Q: The target is phosphoglycerate mutase from Rhodospirillales: MTVVPKRWWWVRHAPVAGADGRLYGQLDVACETGDGDAFRALAAGLPREAAWFVSPLRRTQQTLAAIGAQRALPVPTARIEPAFAEQHFGRWQGRSWPEMQAADPALYEAFWRNPTRTAPPGGESFLAQMRRTERAITRLSATTAETDLVCVAHAGTIRSAVALALNLTPETALALVIDNLSITRLEFVEDGLLHSHGGSWRVRTVNQPGRCLADWSSARPAC

The starting design is a 65-residue minibinder: SKEEEDQNMIDFFRRILKDRGKRQAAAADPGFNEGDAKAISALVDALTDEQVWEIVKMYQSQFAN

The predicted pose of the binder on its target:
């Protein structure tokens, strides 16, 4: 049995402000922080003490600030982890799917024939995102002093974290639904029971609705 | 027009679903043959445009922010 497990609390950032069906990737767009009740419920579901991480993208930092505004204890200065940025979609960033198809039909077709392993022009594949996320999670699990790690990040990043925990293929990982302001809880247990078969990970919850946490103990969430 | 764009996406994704289905089945079964490939195409062609459109929306939503 390990001496101290690491508990990861993944939060997907709040919805993009003025979202219009376009693919944003690493464009530094803002998020909506006006739903104070949602952030209050979310903050109540997170550990009292933790190491805090964000991606370099503003929407994760704005989400963390909104969570912090609901807490009695201040959030410690969050670390910016570049490896937790959303997938870079290159020249497709800021475009709609019809615009991408019209601009380069051959590349658009190649992408959808293998969407996890094809990089958009000037961007990266989802598999590449998975690899950089996996390396950062492995490093931070080994080097972070705190037992609880709260990370505000992106859907692709969180899918990558679940894929690491469950040894998923990139194709299977892409099927995971990760909603804005959801909590995904993963536990790392070094020297666990079945190193190669039970792994070092336990999955506590995936995509738990943040705004429904206040009702969790009494009834099924309404969301 | 929106109807024309939607139909173009539906037609495109029917081709993608057929190609991916054949590739996945061939990878899983060394005995995969032309008859199996035709059966997969027939299954995809049996989907209504509405069913294909729902699949398109699900795939596109996987790349939402």
């Amino acid at each position: 049995m390990t001496v101290v497990p690491k508990r990861w609390w993944w939060v997907r950032h709040a919805p993009v402000a003025g979202a219009d069906g376009r693919l944003y990737g690493q464009l530094d767009v803002a998020c909506e922080t006006g739903d104070g009740d949602a952030f209050r419920a979310l903050a109540a579901g997170l550990p009292r003490e933790a190491a805090w991480f964000v991606s370099p993208l503003r929407r994760t930092q704005q989400t963390l600030a909104a969570i912090g505004a609901q807490r009695a204890l201040p959030v410690p200065t969050a670390r910016i982890e570049p490896a937790f940025a959303e997938q870079h979609f290159g020249r497709w960033q800021g475009r709609s799917w019809p615009e991408m198809q019209a601009a380069d039909p051959a590349l658009y077709e190649a992408f959808w024939r293998n969407p996890t392993r094809t990089a958009p022009p000037g961007g990266e594949s989802f598999l590449a995102q998975m690899r950089r996320t996996e390396r950062a999670i492995t490093r931070l699990s080994a080097t972070t002093a705190e037992t609880d790690l709260v990370c505000v990040a992106h859907a692709g990043t969180i899918r990558s974290a679940v894929a690491l925990a469950l040894n998923l293929t990139p194709e299977t990982a892409l099927a995971l639904v990760i909603d804005n302001l959801s909590i995904t809880r993963l536990e790392f247990v070094e020297d666990g029971l079945l190193h190669s078969h039970g792994g070092s990970w336990r999955v506590r919850t995936v995509n738990q609705p943040g705004r429904c946490l206040a009702d969790w103990s009494s009834a099924r969430p309404a969301c | 027009s929106k109807e024309e764009e939607d139909q173009n996406m539906i037609d495109f994704f029917r081709r993608i679903l057929k190609d991916r289905g054949k590739r996945q089945a061939a990878a899983a079964d060394p005995g995969f043959n032309e008859g199996d490939a035709k059966a997969i195409s027939a299954l995809v062609d049996a989907l209504t445009d509405e069913q294909v459109w729902e699949i398109v929306k699900m795939y596109q939503s996987q790349f939402a922010n």

Where does it sit?

A: Its first and third helices lie against a largely helical site that includes the target's aromatic Trp97, Tyr108 and Trp112, polar Gln101, and charged Glu109 and Arg113. All structures and binding effects here are computed, with no binder made or tested.

Q: Take F12K+Q60K. The binder's Phe12, in helix 1, rests on target Tyr108, Glu109 and Trp112, and its Gln60, in helix 3, on Trp97. What's the binding verdict?

A: Unfavorable: predicted binding is weaker, so the start remains the running best. No reliable pose emerges, leaving no contacts to explain the loss.

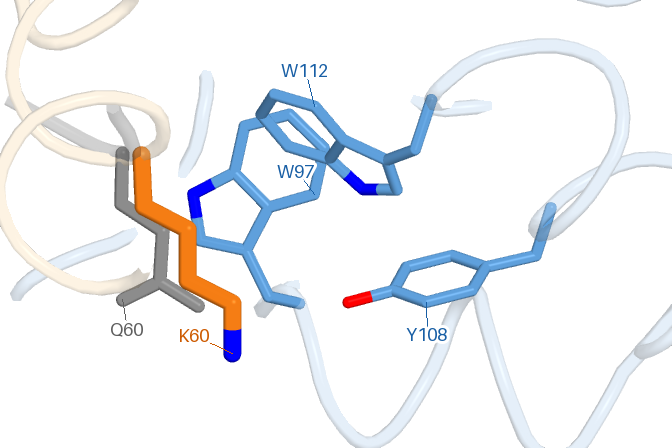
Q60K is shown near Trp97, Tyr108 and Trp112, with the old side chain gray, the new one orange and target residues blue. In every panel, a dashed line is a polar contact in that particular model; the text follows the consensus of the predictions, so the two can differ.

Q: F12Y+Y59R changes the same Phe12 along with binder Tyr59, which leans on target Trp112 from helix 3. Any binding penalty?

A: Yes, a predicted penalty. This variant cannot be placed with confidence either, and neither swap can be singled out.

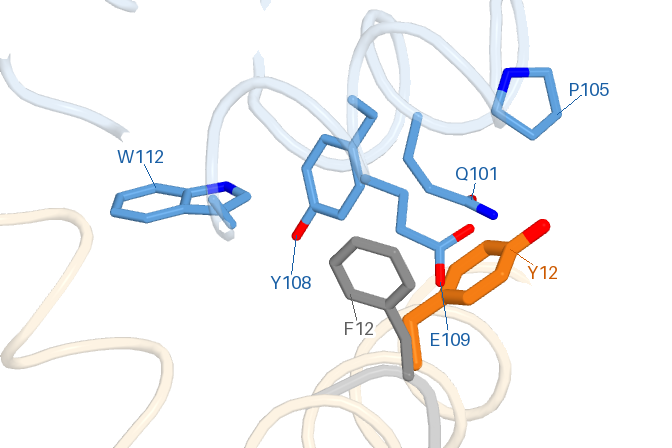
F12Y is shown with target Tyr108, Glu109 and Trp112.

Q: In helix 1, Met9 touches target Trp97 and Pro98, while Arg23 hydrogen-bonds to the backbone of target Arg113. With M9Q+R23E, would the binder hold on more firmly?

A: Yes, far more firmly in the prediction, and this becomes the running best. Gln9 hydrogen-bonds to target Gln101 and Tyr108, Glu23 forms a salt bridge with Arg113, and binder Arg20 gains a hydrogen bond to the backbone of target Trp112. An amide finding polar partners and an acid replacing a positive charge beside an arginine could both help, though their shares are unknown.

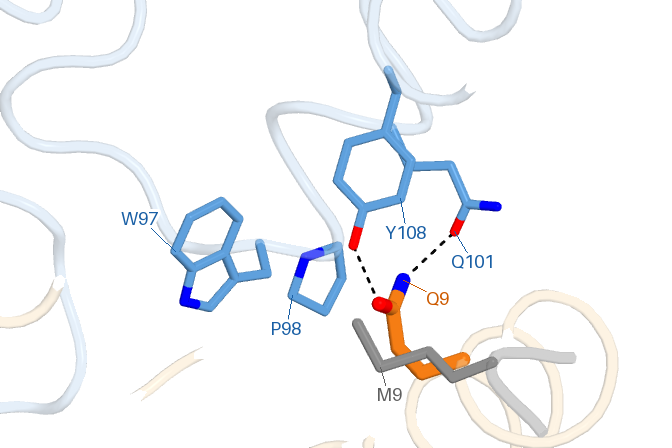
M9Q is shown with target Trp97, Pro98, Gln101 and Tyr108.

Q: Q9L replaces that glutamine, bonded to target Gln101 and Tyr108, with leucine. How does the variant compare with the running best in affinity?

A: It is predicted to fall far short. Leu9 rests against Tyr108, but its side chain cannot hydrogen-bond, which suggests that hydrophobic contact is a poor substitute for the amide's bonds.

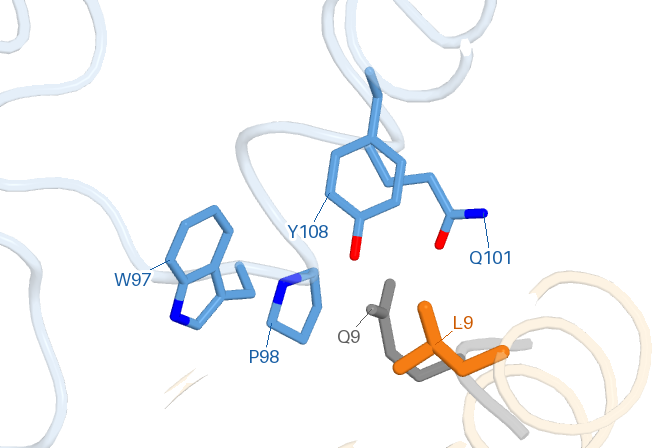
Q9L is shown with target Gln101 and Tyr108.

Q: Y59M replaces the binder's helix 3 tyrosine, which lies against target Trp112. What consequence does that have for binding?

A: Modelled binding becomes stronger, and Met59 joins the running best. It touches the same Trp112. A flexible, nonpolar chain may fit the indole ring more comfortably, but the contacts alone don't explain the gain.

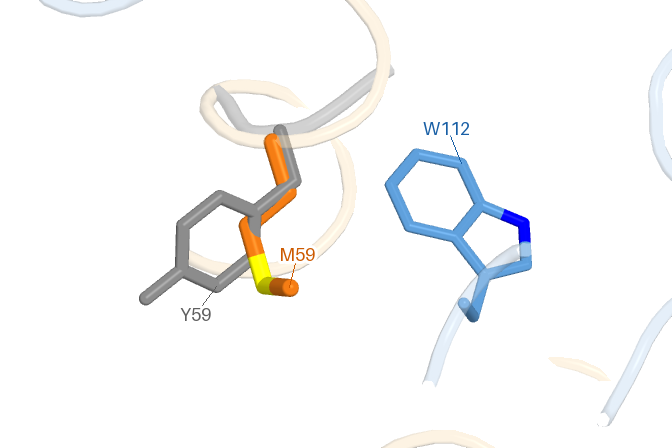
Y59M is shown with target Trp112.

Q: Back in helix 1, Glu5 sits against target Pro98 and Ile16 against target Arg113. Does binding survive E5V+I16D intact?

A: No, it is predicted to weaken greatly. Val5 has no lasting contact, and Asp16 only grazes Trp112 and Arg113. Binder Asp19 and Glu23 lose their packing and salt bridge, respectively, with Arg113. Binder Gln9 loses its bond to Gln101 and settles on Tyr108, while binder Asn8 gains a backbone hydrogen bond to Gln101. A short acid in place of a hydrophobic residue may unsettle this face, though Val5 could contribute.

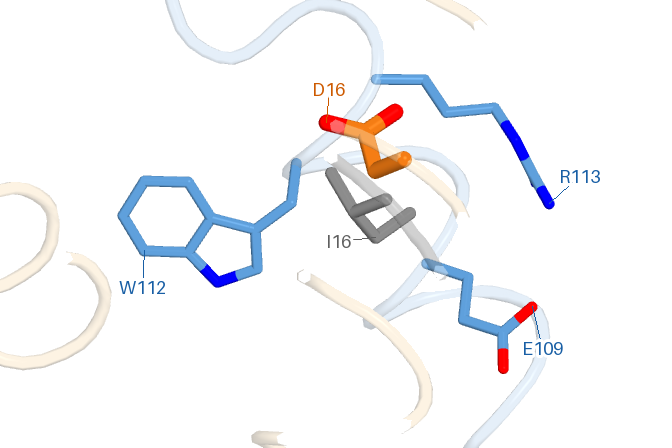
I16D is shown with target Glu109, Trp112 and Arg113.

Q: E5I+F12Y changes binder Glu5, on target Pro98, and Phe12, on target Tyr108, Glu109 and Trp112. What's the verdict?

A: Unfavorable: computed binding is much weaker. Ile5 slips off Pro98. Tyr12 touches target Gln101, Tyr108 and Glu109 and hydrogen-bonds to the Glu109 backbone, but leaves Trp112; binder Ile16 also picks up Glu109. Either lost contact might account for the drop.

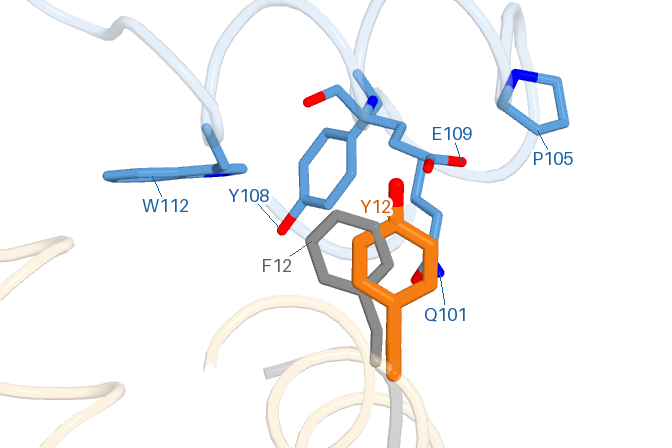
F12Y is shown with target Gln101, Tyr108, Glu109 and Trp112.

Q: Binder Asp19 lies against target Arg113 in a salt bridge, close to the like charge of Glu109. Phe63, in helix 3, nestles among target Phe89, Trp97, Phe111, Trp112, Pro115 and Leu174. Any penalty from D19L+F63L?

A: Yes, a penalty is expected. Leu19 still touches Arg113, but Leu63 reaches only Trp97, Phe111 and Trp112, and binder Gln62 stops packing against Leu174. Binder Arg15 is no longer close to the like charge of Arg113, yet an underfilled hydrophobic pocket plausibly outweighs that relief. The pair leaves the blame uncertain.

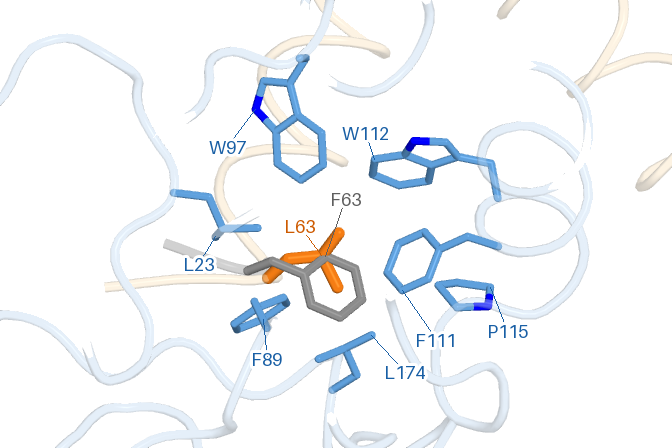
F63L is shown with target Phe89, Trp97, Phe111, Trp112, Pro115 and Leu174.

Q: Phe13, in helix 1, presses on target Trp112. Would F13I give a firmer hold?

A: No, the predicted hold is far less firm. Ile13 makes no stable contact, and binder Gln60 loses its own contact with Trp112. The shorter, branched side chain probably cannot span the gap that the ring fills.

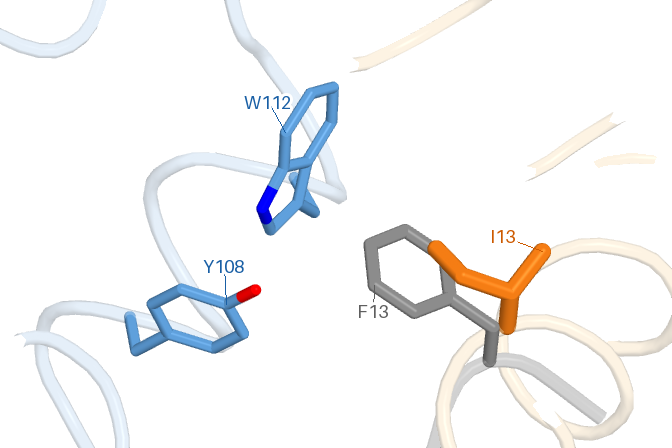
F13I is shown with target Tyr108 and Trp112.

Q: F12Y alone adds a hydroxyl to the binder ring that touches target Tyr108, Glu109 and Trp112. How does its affinity compare with the running best?

A: It falls far short in the prediction. Tyr12 again gains Gln101 and a hydrogen bond to the Glu109 backbone while giving up Trp112. Accommodating the hydroxyl seems to draw the ring off the tryptophan, at a cost the new bond doesn't repay.

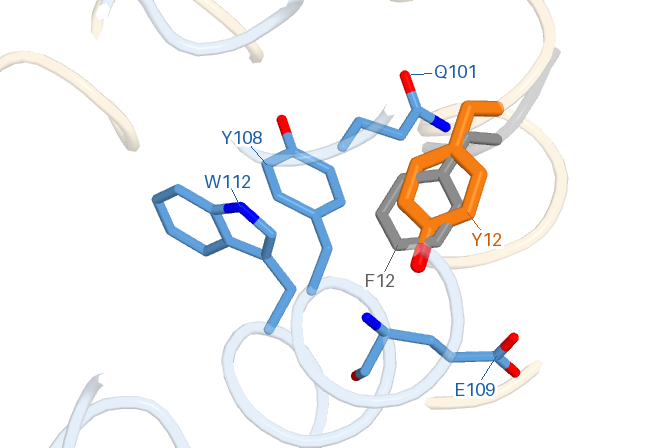
F12Y is shown beside target Gln101, Tyr108, Glu109 and Trp112.

Q: Binder Glu5 and Gln9 both touch target Pro98 in the running best, and Gln9 bonds to Gln101 and Tyr108. What does E5Q+Q9F do to binding?

A: Modelled binding becomes much weaker. Gln5 finds no regular partner, and Phe9 simply leans on Gln101. Losing the amide's hydrogen bonds is a likely cause, as with leucine, although the swap at position 5 may add to it.

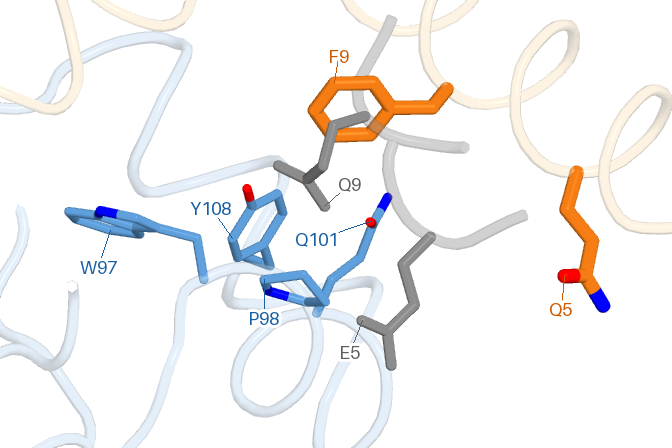
E5Q+Q9F is shown with target Trp97, Pro98, Gln101 and Tyr108.

Q: Q9T+R20L changes that same glutamine and binder Arg20, which bonds to the target's Trp112 backbone and lies along Arg113. Does binding come through intact?

A: No, it is expected to weaken. Thr9 is polar but apparently too short to reach the target consistently. Leu20 keeps the Arg113 contact without the backbone bond. Both swaps remove hydrogen bonds, so either could matter.

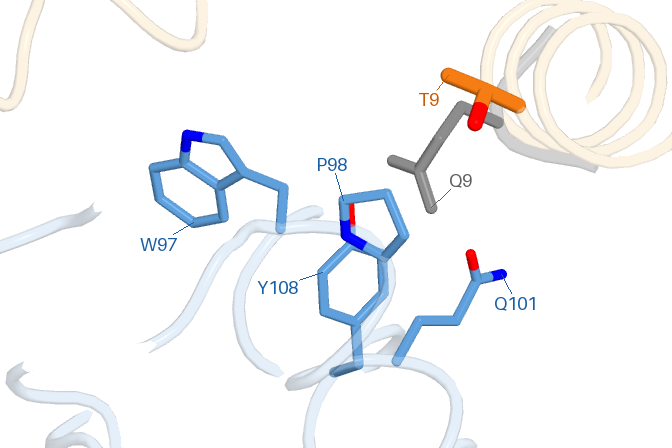
Q9T is shown with target Pro98, Gln101 and Tyr108.

Q: Asn8, in helix 1, just brushes target Gln101. What's the verdict on N8S?

A: Indifferent: no real change is predicted, and the running best keeps Asn8. Ser8 hydrogen-bonds to Gln101, but a bond at the edge of the site may be worth little more than one to water.

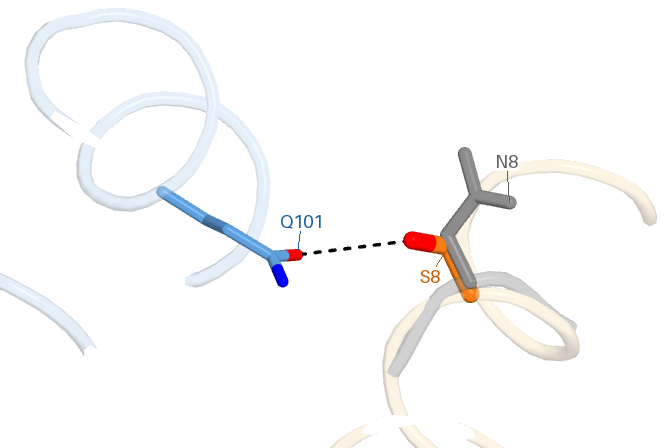
N8S is shown with target Gln101.

Q: E5M+Q9S replaces both binder residues on target Pro98, including the glutamine bonded to Gln101 and Tyr108. Is there a penalty?

A: Yes, computed binding is weaker. Met5 has no persistent contact, Ser9 only skims Gln101, and binder Glu23 loses its salt bridge to Arg113. Serine probably lacks the reach, like threonine, though its effect isn't isolated.

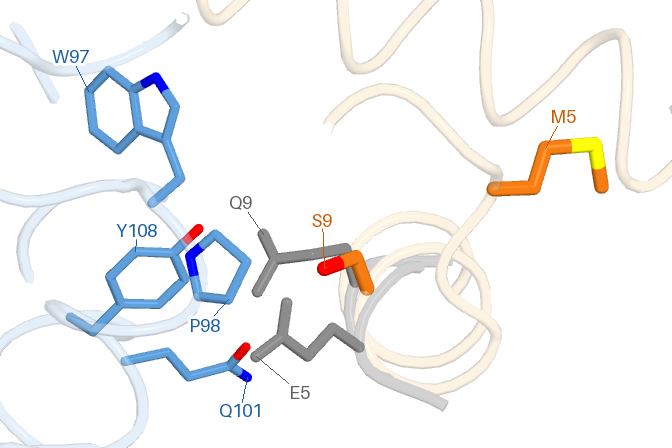
E5M+Q9S is shown with target Trp97, Pro98, Gln101 and Tyr108.

Q: F13L puts leucine in place of binder Phe13, whose ring meets target Trp112. Would that hold the target more firmly?

A: No, much less firmly, as modelled. Leu13 fails to stay in contact with the target, just as isoleucine does. Being hydrophobic is apparently not enough here; the position seems to need the ring's reach.

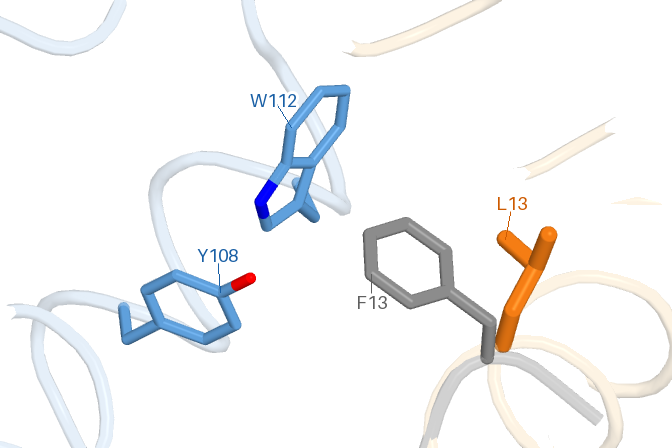
F13L is shown with target Tyr108 and Trp112.

Q: N8D+Q9G alters binder Asn8, at the fringe of target Gln101, and Gln9, which touches Pro98 and bonds to Gln101 and Tyr108. How does this variant's affinity compare with the running best?

A: It is predicted to fall short. Neither new residue keeps in touch with the target, binder Glu5 leaves Pro98, and binder Glu23 loses its salt bridge to Arg113. Glycine offers no side chain and may also loosen the helix; Asp8's part is unclear.

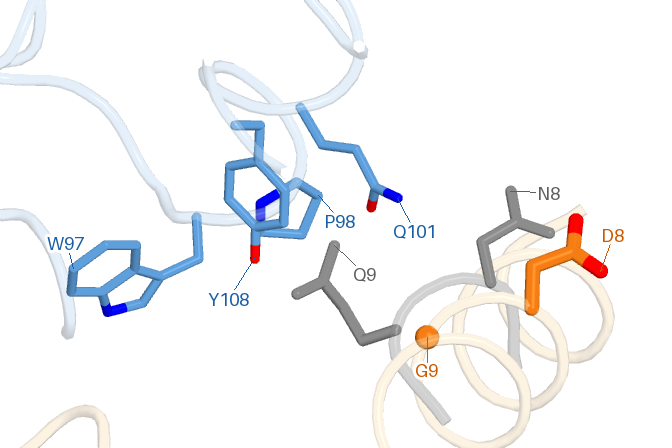
N8D+Q9G is shown with target Trp97, Pro98, Gln101 and Tyr108.

Q: Binder Asp19 is salt-bridged to target Arg113 but sits near the negative charge of Glu109. Binder Leu43, in helix 2, has no regular contact with the target. What consequence does D19I+L43A have?

A: Predicted binding becomes stronger, and both swaps enter the running best. Ile19 rests on Arg113 without the salt bridge, binder Arg20 gains contact with target Pro115, and binder Arg15 is no longer near Arg113. Easing like-charge repulsion while keeping the packing may explain the gain. Ala43 has no lasting target contact, but an indirect contribution can't be excluded.

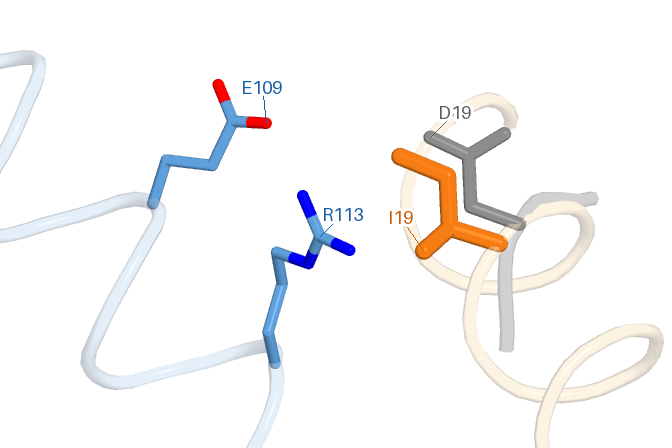
D19I is shown with target Glu109 and Arg113.

Q: Binder Ala26, in helix 1, has no consistent partner on the target. Does binding survive A26K intact?

A: Yes, predicted binding is about the same, and the running best keeps Ala26. Lys26 doesn't engage the target either, which probably explains the tolerance, although binder Ile19 loses its contact with Arg113.

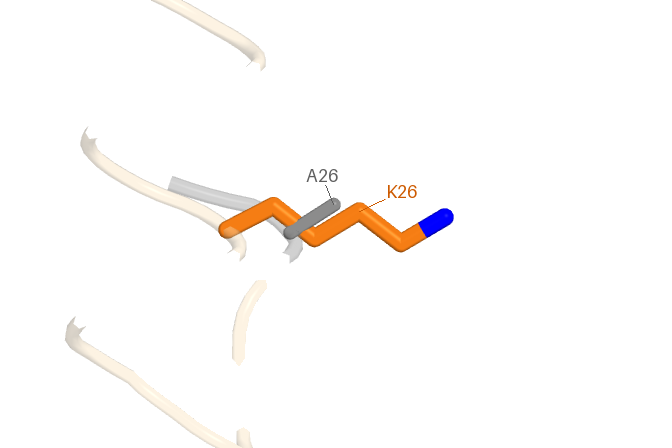
A26K is shown, with no target residue close enough to be drawn.

Q: Which design comes out best overall?

A: The one carrying M9Q+D19I+R23E+L43A+Y59M. It is predicted to bind far better than the start, with a confidently modelled interface. Its sequence is: SKEEEDQNQIDFFRRILKIRGKEQAAAADPGFNEGDAKAISAAVDALTDEQVWEIVKMMQSQFAN

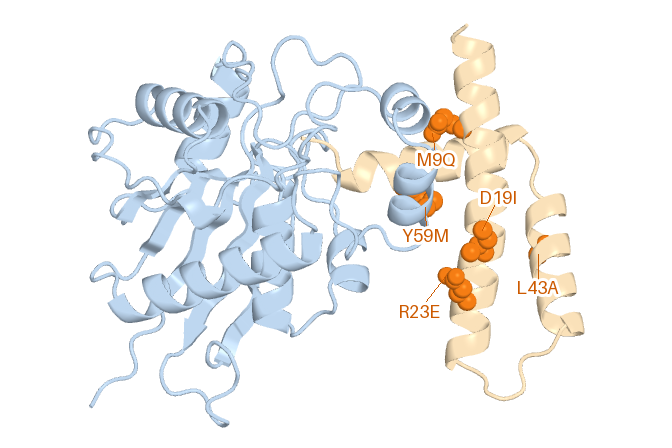
The whole final complex is shown with the target pale blue, the binder pale orange and the side chains that differ from the start as orange spheres.

Q: What does this target want from a binder?

A: The predictions favor nonpolar side chains gathered around target Trp112: phenylalanine at binder positions 12 and 13, isoleucine at 16, methionine at 59, and phenylalanine at 63 to fill the adjoining pocket. The evidence for 16 and 63 comes only from paired swaps.

Around that core, they favor glutamine at 9, long enough to hydrogen-bond to target Gln101 and Tyr108. Near target Arg113, again judging from pairs, they favor isoleucine at 19, arginine at 20 for the bond to the Trp112 backbone, and glutamate at 23 for a salt bridge. Binder Glu5, Arg15, Gln60, Gln62 and Asn65 add contacts whose individual worth is unknown.

The swaps to avoid, on these predictions, are tyrosine at 12, isoleucine or leucine at 13, and hydrophobic or short residues at 9. Less certainly, they also disfavor an acid at 16, a smaller side chain at 63, and positive charges at 12, 59 or 60, against the target's aromatic rings.